User: The target is a tail assembly chaperone from Micrococcales.

Target sequence: MDLPWELDELDRLTLDARAFTIKELDLEPADYKALDDLIWARETIAALLGLVSMSYGFGLLWPGDVVKQFRELREEFDLSQEFDEFMEGQEEIRAKLAADEAAEA

Starting antibody Fv, with heavy (HC) and light (LC) chains each numbered sequentially: VH: QVQLVQSGAEVKKPGASVKVSCKASGYTFTNDMVNWMRQAPGQGLEWMGWIDVPFGFRKYADKFQGRVTFTLDTSISTAYMELSRLRSDDTAVYYCARQQNFFIPGAYWGQGTLVTVSS VL: DVVMTQSPLSLPVTLGQPASISCRSSQSINKINEEFQRHWYLQKPGQSPQLLIYKVSDRYSGVPDRFSGSGSGTDFTLKISRVEAEDVGVYYCMQPKKTTLTFGQGTKLEIK

Co-folded model of the target and the binder:
């Protein structure tokens, strides 16, 4: 996704989470149009939190480097509470996936 | 107690549009997804798509792409499905269903809305 | 696109006898949790579908233990150990794959 402005850390995090989500869910452009509309409108925090919501709704574990990006910027963008809620969701997903693997074995 | 209540039955002519409502209660509407299904008379269940309530992200099944629109009014905890350019083979019962998470899909369904398309 | 094929499509059963319904997915699944995302619904006459079994074998709340699910890979099965009159209806298997949902054609269970 090519944007006409210089990307900051929040933009890069959001685009990385977007790329992961599109790939993991095999989304087509029509499926994520609402997300891209937010990014083009510079509503980048709303787009990021939408991707967080999708991670919980579809049981996606974000890559460690993307989680690290979010952790590192949380204070600068006043997102510490949102990051904590995201991590609780990621830990719940991880625990449920581990329980399913144990029951399968 | 979780409940999804749909709007009443509708009779439409070919070429018209229909908009079905699905009002949620007993849970936090803004945290979940809503799936839409339909069932033609004597036929099986057919998935139409979903809408993500927090941010309004949408997925439409290929068959309905271009004719269906999902919308929300979060102030009254209501999801809507609008189907345009109706044909007689769109006659069906339309259902909404709550999806809380990927482990327990569609445990709570609306009562269904019969849409009849006839000339 | 995933195709879910149920067998049989019509299932007349004598009260008190066992019943078995098969479902086959057209696609092999690469991820373990996607493989276990297999669900069964019952639609009783005049009612909305109700969840019976999720994650292949887990009974939903209030579902009698005469219902059981099993399977692996592309094949999974719903069994009823002793059919009762209240079990009449159409049974659907369902598989979510990423963001899409696919239902089987349905199996109509009737009492002989």
């Amino acid at each position: 996704m090519d944007l006409p402005w210089e990307l900051d850390e929040l933009d890069r995090l959001t685009l990385d989470a977007r790329a992961f989500t599109i790939k993991e869910l095999d989304l087509e452009p029509a499926d994520y149009k609402a997300l891209d509309d937010l990014i083009w409108a510079r509503e980048t925090i709303a787009a990021l939190l939408g991707l967080v919501s999708m991670s919980y709704g579809f049981g996606l574990l974000w890559p460690g480097d993307v989680v690290k990006q979010f952790r590192e910027l949380r204070e600068e963008f006043d997102l510490s509470q949102e990051f904590d809620e995201f991590m609780e969701g990621q830990e719940e997903i991880r625990a449920k996936l581990a329980a399913d693997e144990a029951a399968e074995a | 107690q979780v409940q999804l209540v749909q709007s009443g039955a509708e009779v439409k002519k070919p070429g018209a549009s229909v908009k079905v409502s699905c009002k949620a209660s007993g849970y936090t509407f803004t945290n979940d997804m809503v799936n839409w299904m339909r069932q033609a008379p004597g036929q099986g269940l057919e998935w139409m798509g979903w809408i993500d309530v927090p941010f309004g992200f949408r997925k439409y099944a290929d068959k309905f792409q271009g004719r269906v629109t999902f919308t929300l009014d979060t102030s009254i905890s209501t999801a809507y499905m609008e189907l345009s350019r109706l044909r007689s083979d769109d006659t069906a019962v339309y259902y909404c269903a709550r999806q809380q998470n990927f482990f327990i899909p569609g445990a709570y369904w609306g009562q269904g809305t019969l849409v009849t398309v006839s000339s | 696109d995933v195709v879910m094929t149920q067998s049989p499509l019509s299932l007349p059963v004598t009260l008190g006898q066992p019943a078995s319904i098969s479902c086959r997915s057209s696609q092999s699944i690469n991820k373990i949790n996607e493989e276990f995302q297999r669900h069964w619904y019952l639609q009783k006459p005049g009612q909305s579908p109700q969840l019976l079994i999720y994650k292949v074998s887990d009974r939903y709340s209030g579902v009698p233990d005469r219902f059981s699910g099993s399977g692996s890979g592309t094949d999974f099965t719903l069994k009823i150990s002793r059919v009762e009159a209240e079990d009449v209806g159409v049974y659907y298997c369902m598989q979510p794959k990423k963001t899409t949902l696919t239902f089987g054609q349905g199996t109509k269970l009737e009492i002989k």

Reply: Every structure and effect described here is predicted, and none rests on a binding measurement.

User: Round one is LC T to R at position 99, where threonine touches target L25 and F58. What happens?

Reply: Predicted affinity decreases, so the starting sequence remains the working design. The arginine cannot be placed reliably, but a long, charged side chain probably suits these hydrophobic neighbors poorly.

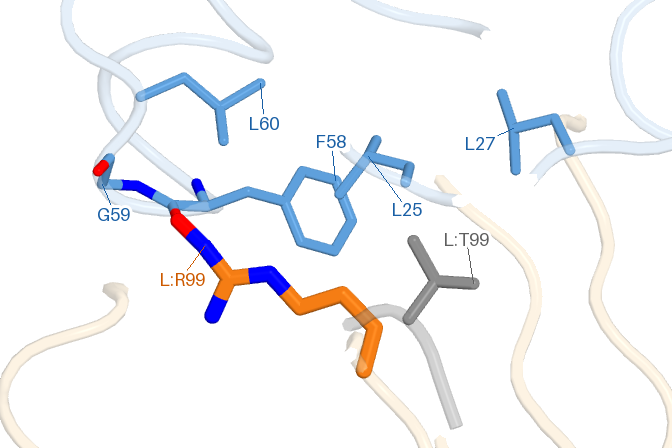
LC T to R at position 99, with the old side chain gray, the new one orange, and target residues including L25 and F58 blue. Each close-up shows one of several predicted models, with close polar atoms joined by dashes; only those that persist from model to model count as bonds in the text.

User: Round two pairs HC F to V at position 57 with HC F to D at position 102. F57 contacts target A34, L35 and M54, while F102 meets target F58, G59 and L97.

Reply: Computed binding goes down, and both are dropped. The new geometry is uncertain. Losing aromatic contact is a plausible cause, though neither edit can be blamed alone.

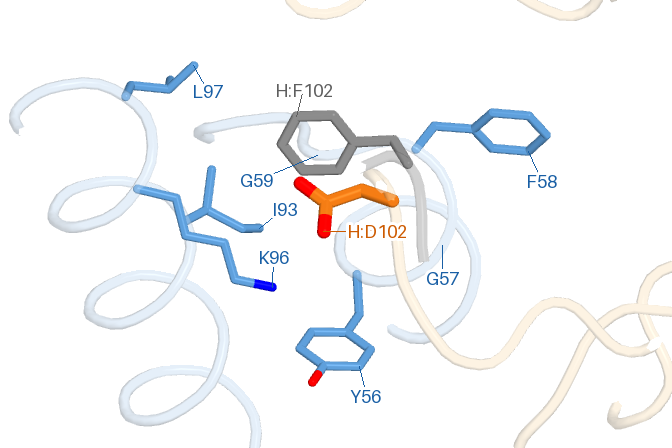
HC F to D at position 102, near target F58, G59 and L97.

User: What about HC F to T at position 55? That ring lies against target A46, L49 and G50.

Reply: Predicted affinity holds about level, and F55 stays. Threonine reaches only target G50, suggesting the ring's other contacts contribute little.

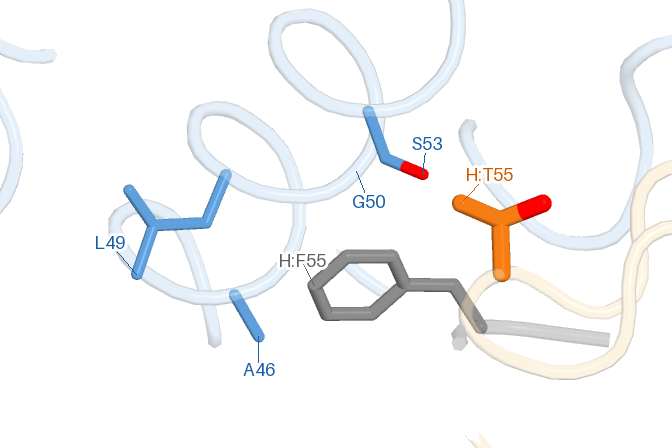
HC F to T at position 55, beside target A46, L49 and G50.

User: And HC F to H at position 55, replacing the same ring?

Reply: Again computed binding hardly moves, so the edit is left out. Histidine touches target L49 and G50 and hydrogen-bonds to their backbone and that of A46, while HC D52 bonds to target S53. This position seems tolerant of polar residues.

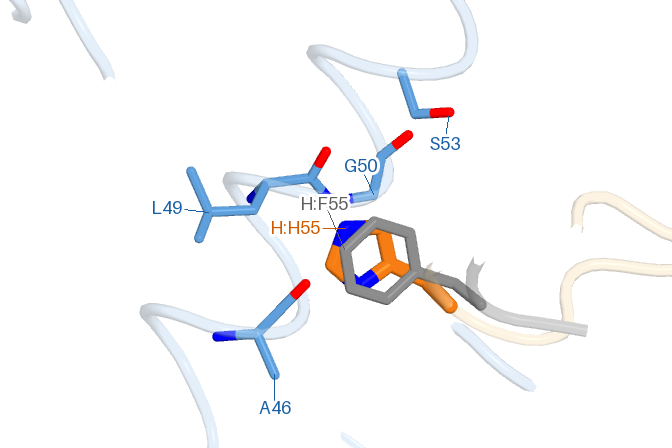
HC F to H at position 55, with target A46, L49, G50 and S53.

User: Round five combines HC F to H at position 102 with LC K to I at position 98. F102 rests on target F58, G59 and L97; K98 only grazes target K23 through D26 and F58.

Reply: The pair decreases predicted affinity and is discarded. Neither new side chain has a dependable placement, so contacts cannot explain the loss.

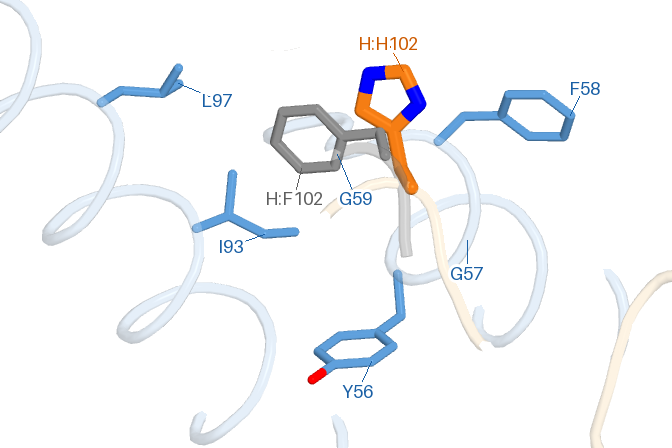
HC F to H at position 102, near target F58, G59 and L97.

User: How does LC T to D at position 99 fare, where threonine meets target L25 and F58?

Reply: Computed binding goes down, and T99 remains. The structure is uncertain, but with both charges disfavored, this patch likely prefers a neutral partner.

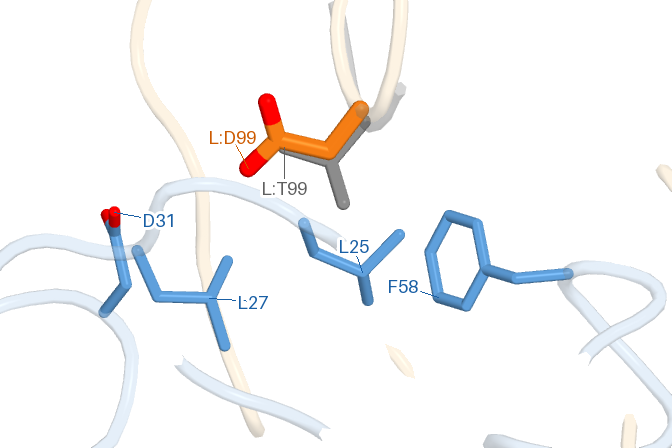
LC T to D at position 99, with target L25, L27, D31 and F58.

User: Next is HC F to Y at position 102, the ring against target F58, G59 and L97.

Reply: There is little change in predicted affinity, so F102 stays. Tyrosine keeps target F58 and G59, loses L97, and forms a backbone-to-backbone hydrogen bond with G57. Either ring appears adequate.

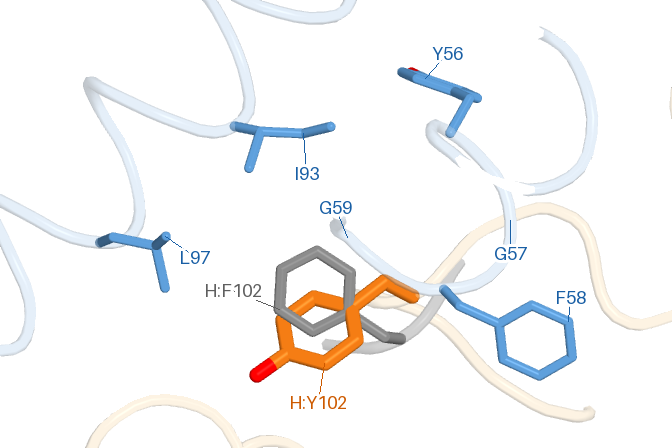
HC F to Y at position 102, beside target G57, F58 and G59.

User: Round eight joins HC N to Y at position 101 with LC N to F at position 33. N101 skims target G57, and N33 contacts target L97.

Reply: Computed binding stays much the same, and neither is kept. Tyrosine touches and hydrogen-bonds to target Y56, while phenylalanine still meets L97. The added contact brings no evident net benefit.

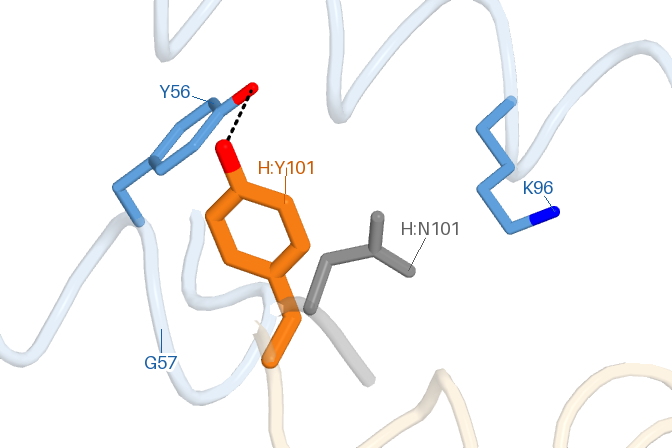
HC N to Y at position 101, near target Y56 and G57.

User: What about LC K to H at position 31? The lysine forms a salt bridge with target E24.

Reply: Predicted affinity is essentially unchanged, and K31 remains. Histidine scarcely reaches E24, so that bridge is probably dispensable.

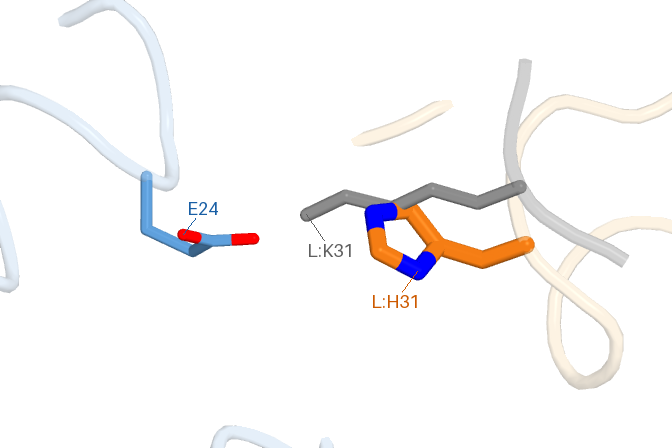
LC K to H at position 31, with target E24.

User: Round ten is HC F to Y at position 103, which leans on target K96.

Reply: Predicted affinity increases, and this becomes the working design. The ring keeps K96 and adds a hydrogen bond to target E92. Elsewhere, HC D52 bonds to target S53, HC Q99 bonds to the backbone of target G57, and HC F102 reaches K96. The hydroxyl may help directly or through these adjustments.

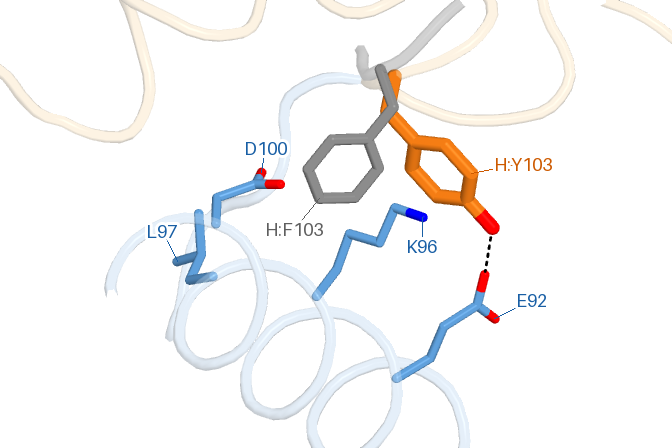
HC F to Y at position 103, beside target E92 and K96.

User: And HC W to Y at position 50? In the working design, tryptophan touches target M54 and F58.

Reply: Computed binding goes down, so W50 stays. Tyrosine retains only F58, suggesting the larger ring is needed to span both.

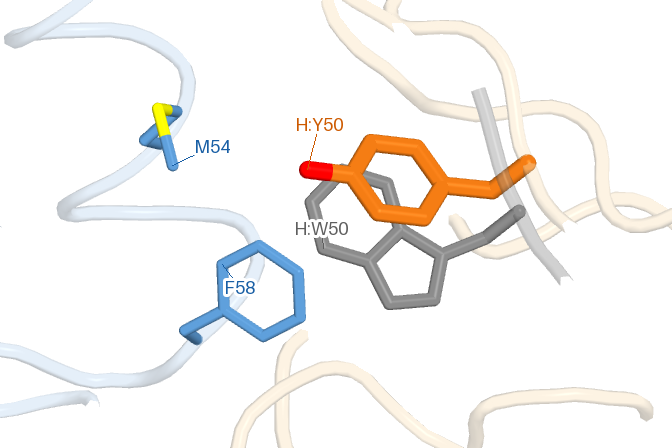
HC W to Y at position 50, with target M54 and F58.

User: Round twelve is LC T to V at position 99, still against target L25 and F58.

Reply: No real shift in predicted affinity follows, and T99 is retained. Valine keeps both contacts and adds target L27, while LC K31 regains its bridge to target E24. This fits a preference for small, uncharged side chains.

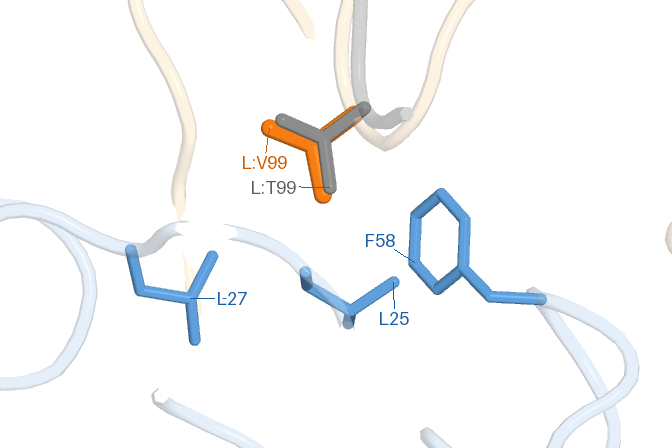
LC T to V at position 99, near target L25, L27 and F58.

User: What about LC K to Y at position 98? The lysine now hydrogen-bonds to the backbone of target E24 and rests against L25.

Reply: Predicted affinity decreases sharply, and the edit is dropped. Tyrosine only brushes target E24, L25 and F58. HC N101 also loses target Y56, and HC Y103 its bond to target E92. Lysine may anchor this loop and so steady distant contacts.

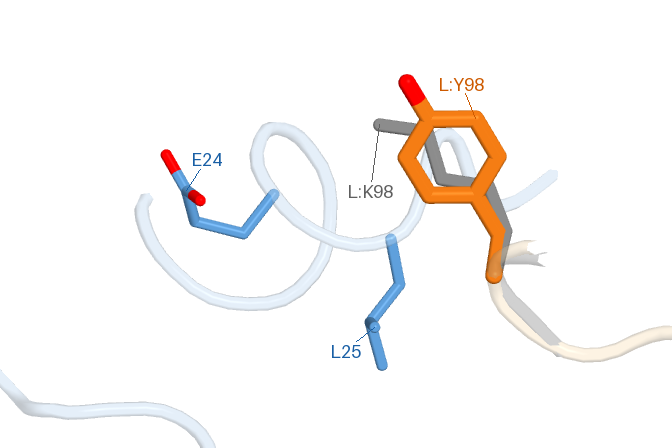
LC K to Y at position 98, beside target E24 and L25.

User: Round fourteen pairs HC M to F at position 33 with LC E to R at position 35. M33 touches target F58, and E35 sits near the similarly charged target E104.

Reply: Computed binding goes up greatly, and both enter the working design. Phenylalanine covers target S53, M54, G57 and F58, and arginine forms a salt bridge with E104. LC K31 bridges to target E24, LC I32 reaches target L97, and LC N33 bonds to the backbone of target F58, while HC F102 loses target K96. Broader packing and turning repulsion into attraction could both help, but their shares cannot be separated.

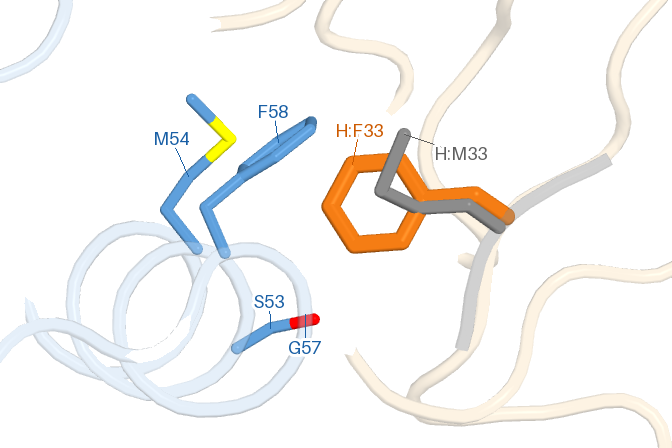
HC M to F at position 33, with target S53, M54, G57 and F58.

User: And HC D to L at position 52, where aspartate hydrogen-bonds to target S53?

Reply: A large increase in predicted affinity carries it into the working design. Leucine nestles against target G50, S53 and M54, and HC N31 now bonds to S53. HC Q99 loses its bond to target G57, and LC N33 its contact with target L97. This largely nonpolar helix face probably favors leucine over a charge that is costly to bury.

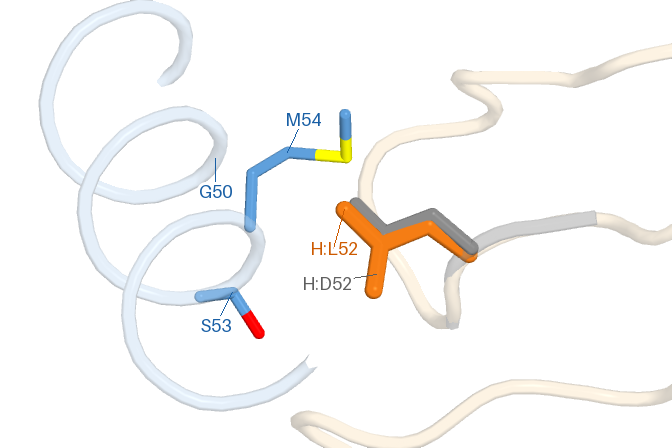
HC D to L at position 52, against target G50, S53 and M54.

User: Which design is best overall?

Reply: The current working design, whose predicted affinity is far above the start. It carries HC M to F at position 33, D to L at position 52 and F to Y at position 103, plus LC E to R at position 35.

Final sequence: VH: QVQLVQSGAEVKKPGASVKVSCKASGYTFTNDFVNWMRQAPGQGLEWMGWILVPFGFRKYADKFQGRVTFTLDTSISTAYMELSRLRSDDTAVYYCARQQNFYIPGAYWGQGTLVTVSS VL: DVVMTQSPLSLPVTLGQPASISCRSSQSINKINERFQRHWYLQKPGQSPQLLIYKVSDRYSGVPDRFSGSGSGTDFTLKISRVEAEDVGVYYCMQPKKTTLTFGQGTKLEIK

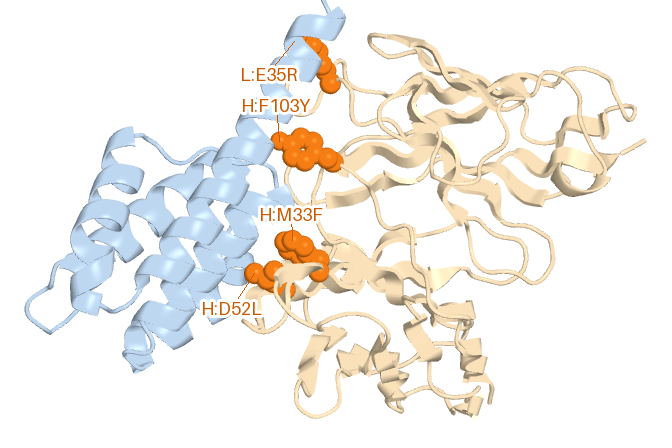
The final complex, with the target pale blue, the binder pale orange, and side chains that differ from the start as orange spheres.

User: What does this target want from a binder?

Reply: The predictions favor broad hydrophobic cover around target G50, M54 and F58: aromatic rings at HC 33, 57 and 102, tryptophan at HC 50, and leucine at HC 52. Support for needing those three rings comes from paired edits.

Around that core, they favor tyrosine at HC 103 against target K96, lysine at LC 98 by the backbone of target E24, and a small, neutral residue at LC 99. Positive LC R35 and K55 complement target E104 and D100, though neither is tested alone. HC 55 and LC 31 appear tolerant.

The predictions argue against charge at LC 99, aspartate at HC 52, tyrosine at HC 50 or LC 98, and removing the HC 57 and 102 rings together.